Side-chain replacements in a minibinder against a MogA/MoaB family protein

The surface covered by the binder was largely helical, with a few strand and loop residues alongside. It carried many aspartate and glutamate side chains, interspersed with nonpolar ones such as alanine, leucine and proline. It belonged to a MogA/MoaB family molybdenum cofactor biosynthesis protein from Halobacteriales. All structures and binding outcomes described here were computed rather than measured.

Target sequence: MGHDHDEDANDSEVGHDHREHTHDDHHAHDAEGVEIGVLTVSTSRTLDDDPAGDSIAAACEAAGHEIAERRLVADEMDAIEDAVASLLDDGVDVVLTTGGTGLTPDDVTVDAIEPLFDRPIPGFGELFRWLSYEEVGPMAMASRATAGIVDDRLVFCLPGSENAARTGAERLVAPAVGHLLGLVRR

The starting binder, with 69 residues and three helices: QVELDLRRLREAAARFKRTLREGRVTGDLAAVREALRAYIRALRAFRQSLRRSGQDASDDSVSRHLAAR

Modelled complex:
Amino acid sequence: MGHDHDEDANDSEVGHDHREHTHDDHHAHDAEGVEIGVLTVSTSRTLDDDPAGDSIAAACEAAGHEIAERRLVADEMDAIEDAVASLLDDGVDVVLTTGGTGLTPDDVTVDAIEPLFDRPIPGFGELFRWLSYEEVGPMAMASRATAGIVDDRLVFCLPGSENAARTGAERLVAPAVGHLLGLVRR
Amino acid sequence: QVELDLRRLREAAARFKRTLREGRVTGDLAAVREALRAYIRALRAFRQSLRRSGQDASDDSVSRHLAAR
Repeated sequence: MGHDHDEDANDSEVGHDHREHTHDDHHAHDAEGVEIGVLTVSTSRTLDDDPAGDSIAAACEAAGHEIAERRLVADEMDAIEDAVASLLDDGVDVVLTTGGTGLTPDDVTVDAIEPLFDRPIPGFGELFRWLSYEEVGPMAMASRATAGIVDDRLVFCLPGSENAARTGAERLVAPAVGHLLGLVRR
Repeated sequence: QVELDLRRLREAAARFKRTLREGRVTGDLAAVREALRAYIRALRAFRQSLRRSGQDASDDSVSRHLAAR
């Protein structure tokens, strides 16, 4: 019941931040150009060889968002925790992670990040797995992709495969994140 | 002043990690979120100290300082 708070609160909180209409010499709303930090979680990849991170960045830039930072850390809880804290300190509006969302013991990203959420966004994981089900059927259950709110920012955790990361970024995060962020900051 | 802010940052990071590990066992996630906020504040303060002293305040520099315990 009663989650109407989102519509009214944002007017008192969303001020004149540093967002600019850089992508929009024509006509755009100011919430469209959010700043995103991308965190790749991989023991085997480097920033020079990161197709999932590249796909996320391309999808978000095509939608008018800015990739403010990209980082890569190993599949270790301490490293993931420190990277998320550092990205949030950098002032990004959104953290998008790729990798470590599966079911193996080395898949620790969700375990590292979910305890940090003030509130989860269960609809993200539901929609992601629904899209994934259209591709892979019941194996969509193997993905623990999730999202949540940290203070007035958003965090989304995507799988590490290039196709899954692209799907989540292109079809869910990039088209929705500006509006979601506006709701969180009301 | 840089050294004081670095010590505070290291303390906040350690407290955050400890609180997070304990919160996974106890289920007390409110303490985890507060410790995260304190860690982020300490990161910000240390980065500002680096800038005021004319030192490199990049993410890589901050990470190197944290790792060099």

Each mutant was made from the working design, meaning the best design up to that point, and was compared with it.

The first mutant had tryptophan in place of Leu20, a residue of the binder's first helix that rested against the target's Glu81, Pro115 and Leu116. The modelled interface deteriorated. The binder could no longer be placed reliably on the target, so there were no new contacts to inspect, although the indole may simply have been too large for the site.

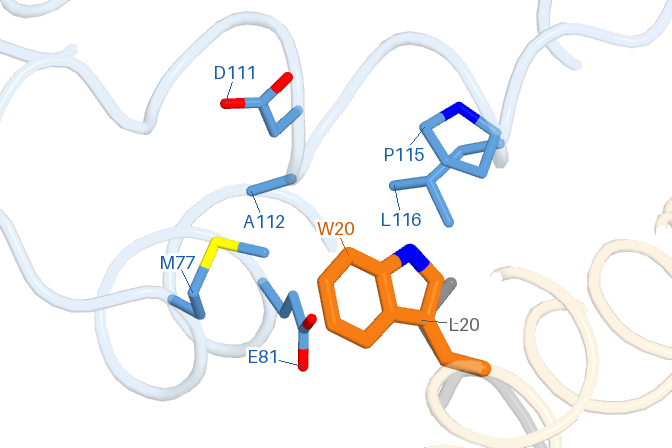
Tryptophan (orange) in place of binder Leu20 (gray), with target residues in blue, including Glu81, Pro115 and Leu116. Throughout, dashed lines are the polar contacts of just the one model drawn; a bond that most other predictions lack is treated as absent in the text.

In the binder's second helix, leucine was tried in place of Ile40, which lay against the target's Ala85, Leu88 and Asp89. This replacement was expected to hurt greatly, and it left the binding geometry uncertain. Since the two side chains are isomers of similar hydrophobicity, the position of the branch probably mattered.

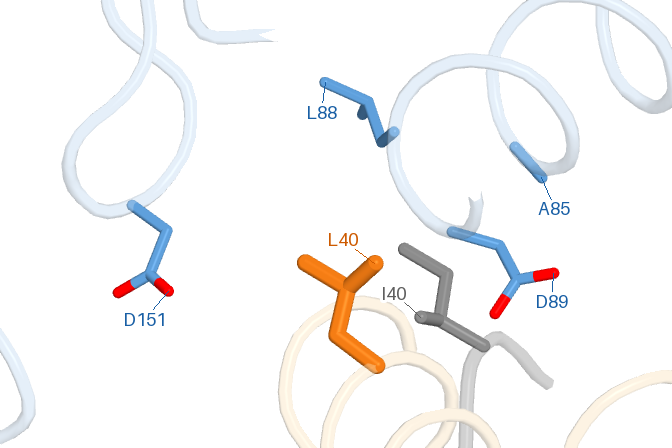
Leucine in place of binder Ile40, with target Ala85, Leu88, Asp89 and Asp151.

Arginine was put in place of the binder's Lys17, which reached from the first helix to touch target Glu81 and form a salt bridge with Asp82. The modelled interface deteriorated sharply, and no dependable complex emerged. Keeping the positive charge was apparently insufficient, but there were no contacts to show why.

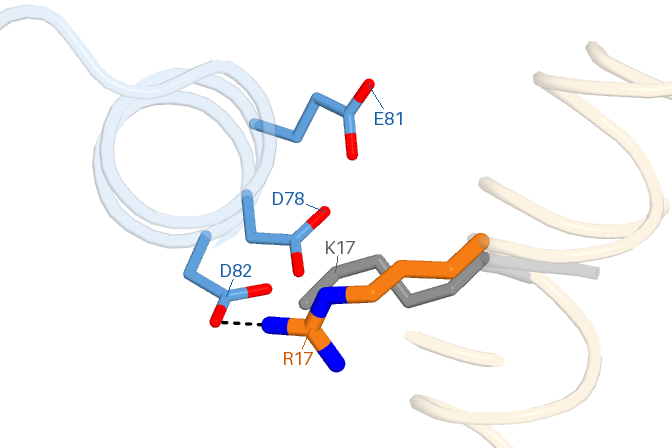
Arginine in place of binder Lys17, with target Asp78, Glu81 and Asp82.

The next mutant carried leucine in place of Arg47, a residue of the binder's second helix that formed salt bridges with target Asp89 and Asp90. A large deterioration of the modelled interface followed, with no clear bound arrangement. Leucine can offer carboxylates neither a countercharge nor a side-chain hydrogen bond, which was the likely difficulty.

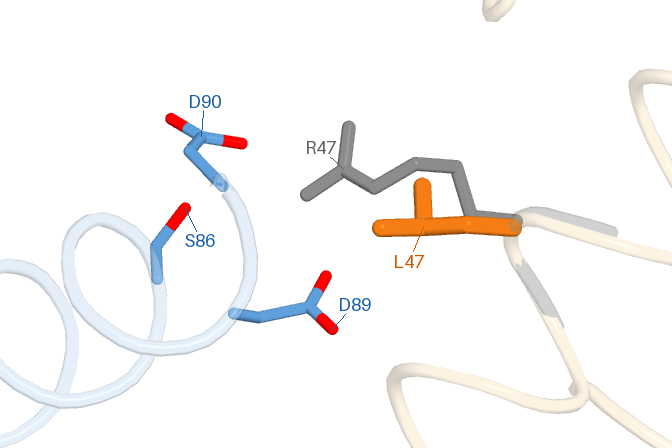
Leucine in place of binder Arg47, with the mutant superimposed on the earlier design's pose beside target Ser86, Asp89 and Asp90.

Glutamine was then tried in place of the binder's Lys17, the neighbor of target Glu81 and Asp82. It was expected to hurt badly, and the binder's position was unresolved. Glutamine could not keep the salt bridge, but charge alone was an incomplete explanation, given how arginine had fared.

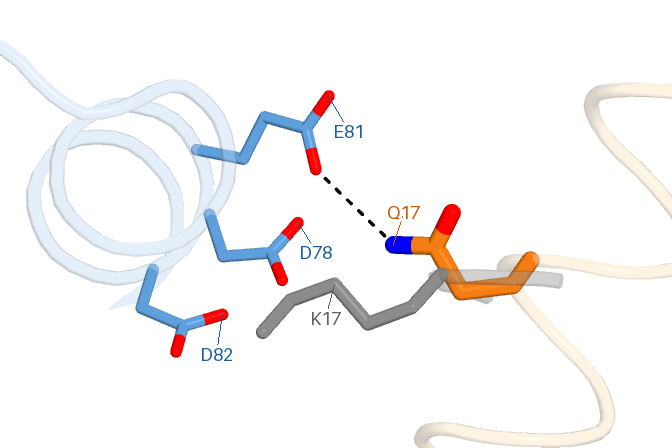
Glutamine in place of binder Lys17, with target Asp78, Glu81 and Asp82.

Histidine went in place of Tyr39 in the binder's second helix, where the tyrosine hydrogen-bonded to target Asp82 and leaned on Ala85. The modelled interface deteriorated severely, and the starting sequence remained the working design. No trustworthy complex was obtained, but the shorter histidine may have been unable to reach both partners.

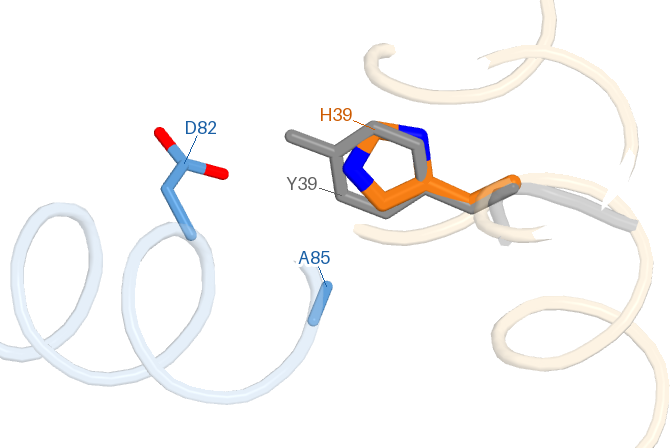
Histidine in place of binder Tyr39, with the mutant superimposed on the earlier design's pose beside target Asp82 and Ala85.

One turn earlier in the same helix, phenylalanine was put in place of Leu36, whose only target partner was Leu116. The modelled interface improved, and this mutant became the working design. The ring kept the contact with Leu116 and also reached target Ala85, Leu88 and Val150, suggesting that it filled a nonpolar patch that leucine had only partly covered. Other contacts shifted too. The binder's Lys17 gained a salt bridge to target Glu81 and its Val32 met target Pro115, while its Arg21 lost salt bridges to target Asp78 and Glu81.

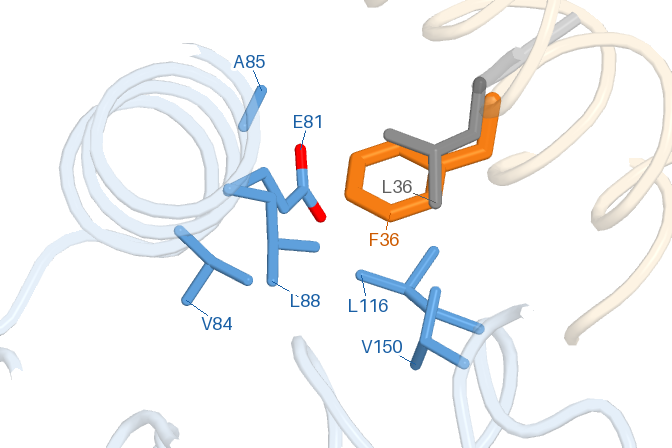
Phenylalanine in place of binder Leu36, with target residues including Ala85, Leu88, Leu116 and Val150.

Next came arginine in place of Ala13, a residue of the binder's first helix that had no consistent contact with the target. The replacement was expected to help greatly and was carried forward. Arg13 formed a salt bridge with target Asp82, and the binder's Lys17 settled against target Asp78, although its Arg37 lost some packing against target Asp151. The long, positive side chain probably spanned a gap to the acidic surface that a methyl group could not cross.

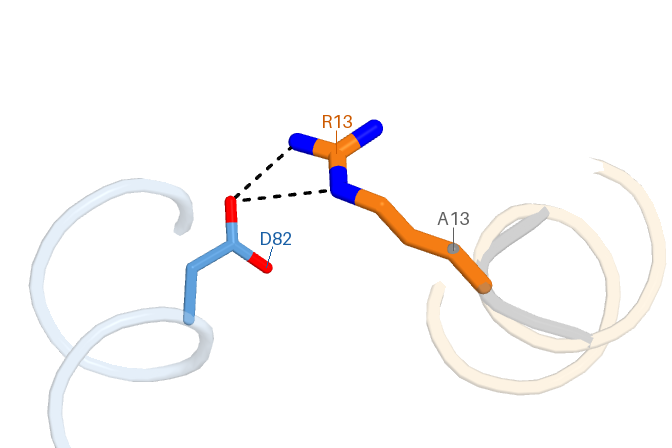
Arginine in place of binder Ala13, with the old binder superimposed on the new pose beside target Asp82.

Histidine was tried in place of the binder's Leu20, which by then touched target Glu81 and Pro115. The modelled interface improved, and His20 joined the working design. The imidazole retained both contacts, lay against target Ala112 and hydrogen-bonded to its backbone. The gain came even though the binder's Arg24 lost its salt bridge to target Glu81 and its hydrogen bond to the backbone of Asp111. A flat ring smaller than that of tryptophan seemed to suit this site.

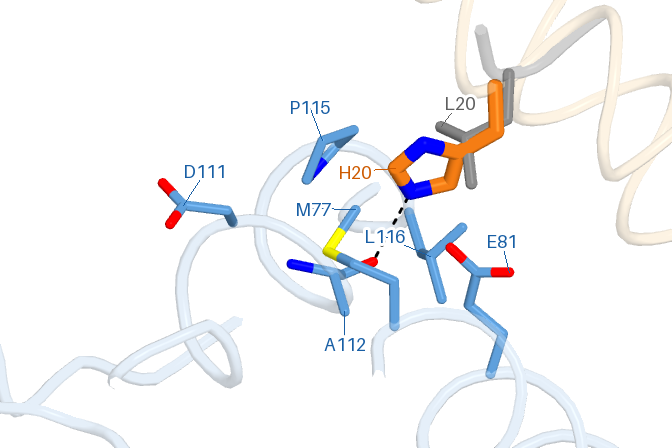
Histidine in place of binder Leu20, with target residues including Glu81, Asp111, Ala112 and Pro115.

Another mutant had asparagine in place of the binder's Arg47, still paired with target Asp89 and Asp90. This was expected to hurt, so arginine stayed. The amide made a hydrogen bond to Asp89, but the salt bridges were gone. A short, neutral donor appeared to be only a partial substitute for a cation beside these adjacent carboxylates.

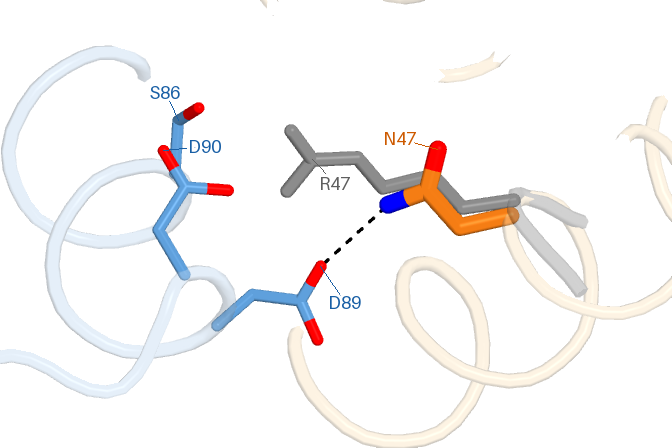
Asparagine in place of binder Arg47, with target Ser86, Asp89 and Asp90.

Two binder replacements were then combined, glutamine in place of Lys17 and leucine in place of Arg47. The lysine now formed salt bridges with target Asp78, Glu81 and Asp82, and the arginine with Asp89 and Asp90. The modelled interface deteriorated steeply, and neither replacement was kept. Gln17 made only a hydrogen bond to target Asp78, while Leu47 just grazed target Asp89. Loss of charge pairing was a plausible cause, though this mutant could not show how much each position contributed.

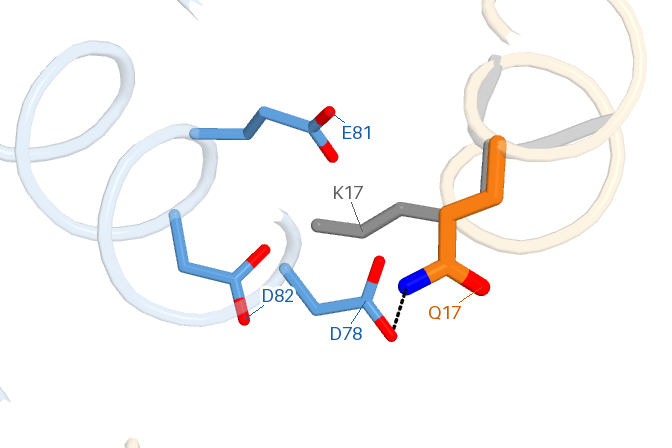
Glutamine in place of binder Lys17 in the double mutant, with target Asp78, Glu81 and Asp82.

The binder's third helix received histidine in place of Asp59 together with methionine in place of Ser63. The aspartate had a salt bridge to target Arg71 and a hydrogen bond to Ser86, whereas the serine had no lasting target contact. The pair was expected to help, and both entered the working design. His59 kept the hydrogen bond and lay against target Arg71, Asp82, Ala83 and Ser86, while Met63 touched target Asp82. The binder's Asp60 took over the salt bridge to Arg71, and its Arg47 gained a hydrogen bond to the backbone of target Ser86. Broader packing and less negative charge near an acidic surface may both have contributed, but neither replacement could be credited alone.

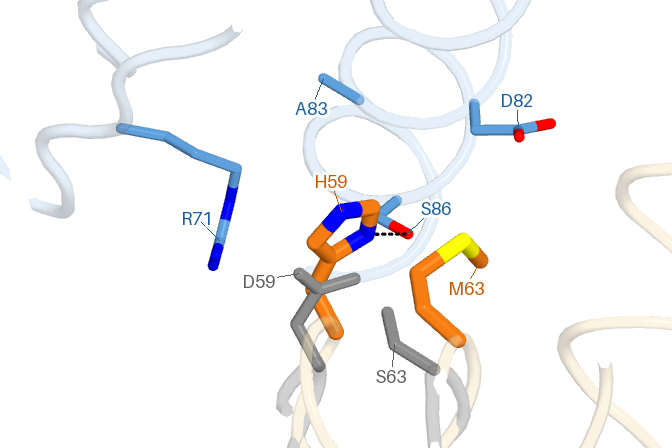
Histidine in place of binder Asp59 and methionine in place of Ser63, with target Arg71, Asp82, Ala83 and Ser86.

Glutamine was put in place of the binder's Met63, which rested on target Asp82. The modelled interface was essentially unchanged, and methionine was retained. Glutamine touched the same residue, which suggested that a polar side chain of similar length could serve equally well.

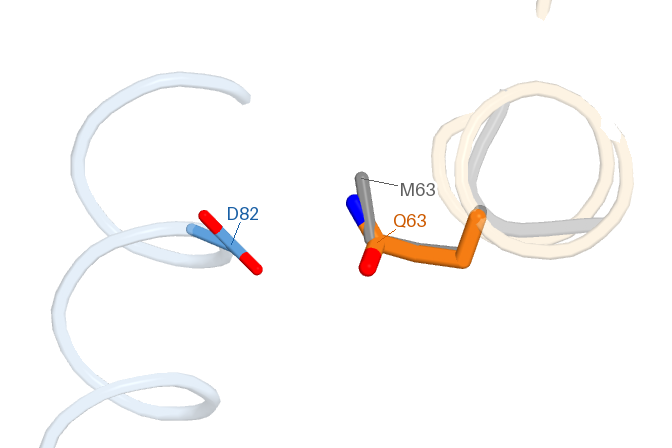
Glutamine in place of binder Met63, with target Asp82.

Phenylalanine was tried in place of the binder's His20, which contacted target Glu81, Ala112 and Pro115 and hydrogen-bonded to the Ala112 backbone. It was expected neither to help nor to hurt appreciably, so histidine stayed. The phenyl ring lost the hydrogen bond but added contacts with target Met77 and Leu116. Either the extra packing compensated, or the fit of a single ring mattered more than the bond.

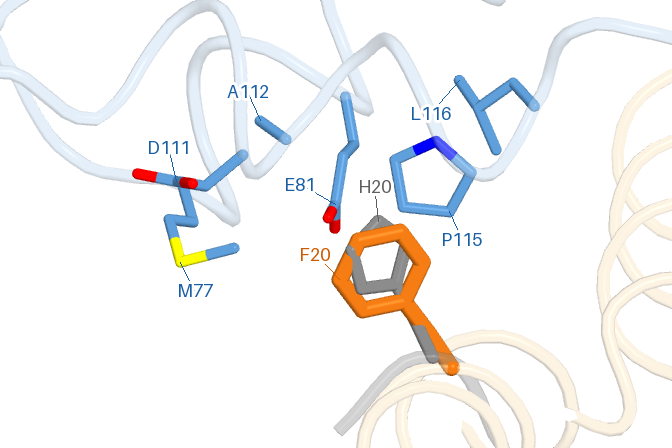
Phenylalanine in place of binder His20, with target residues including Met77, Glu81, Ala112, Pro115 and Leu116.

Tyrosine went in place of the binder's Lys17, the salt-bridge partner of target Asp78, Glu81 and Asp82. The modelled interface held about level, and the working design kept lysine. Tyrosine lay along Asp78 and Asp82 and hydrogen-bonded to the latter, so a charge at this position appeared dispensable here. Packing by the ring, or the presence of Arg13 nearby on the binder, may have made up for it, but the contacts did not fully explain the varied results at position 17.

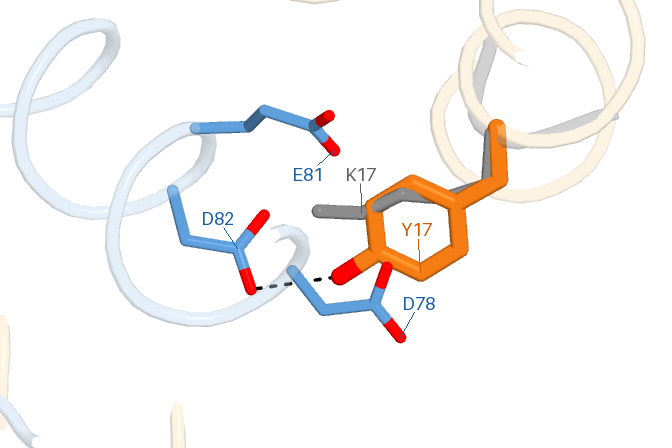
Tyrosine in place of binder Lys17, with target Asp78, Glu81 and Asp82.

The best design overall differed from the start by Arg13, His20, Phe36, His59 and Met63. Its modelled interface was greatly improved over that of the starting binder and was predicted with confidence.

Its sequence: QVELDLRRLREARARFKRTHREGRVTGDLAAVREAFRAYIRALRAFRQSLRRSGQDASHDSVMRHLAAR

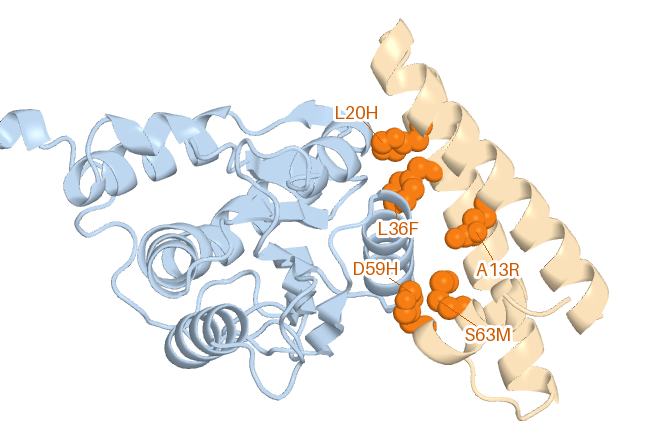
The whole final complex, with the target in pale blue, the binder in pale orange and the side chains that differ from the start as orange spheres.

The predictions favored a binder that covered the target's nonpolar patch closely and met the surrounding carboxylates with cations and hydrogen-bond donors. At the center, they preferred phenylalanine at binder position 36 and isoleucine at 40, which together covered target Ala85, Leu88 and Leu116. Around these, they favored arginine at 13 and tyrosine at 39 for target Asp82, and arginine at 47 for target Asp89 and Asp90. Binder position 20 was best served by a single ring, either histidine or phenylalanine, and position 17 by lysine, with tyrosine comparable in the final design. Histidine at 59 was favored in combination with methionine or glutamine at 63.

The choices predicted to weaken binding were tryptophan at 20, histidine at 39, leucine at 40, leucine or asparagine at 47 and, at least in the starting design, arginine or glutamine at 17. Even replacements as conservative as leucine for isoleucine or arginine for lysine were expected to hurt greatly, so the predictions favored matching the shape and reach of a side chain to this surface as well as its chemical class.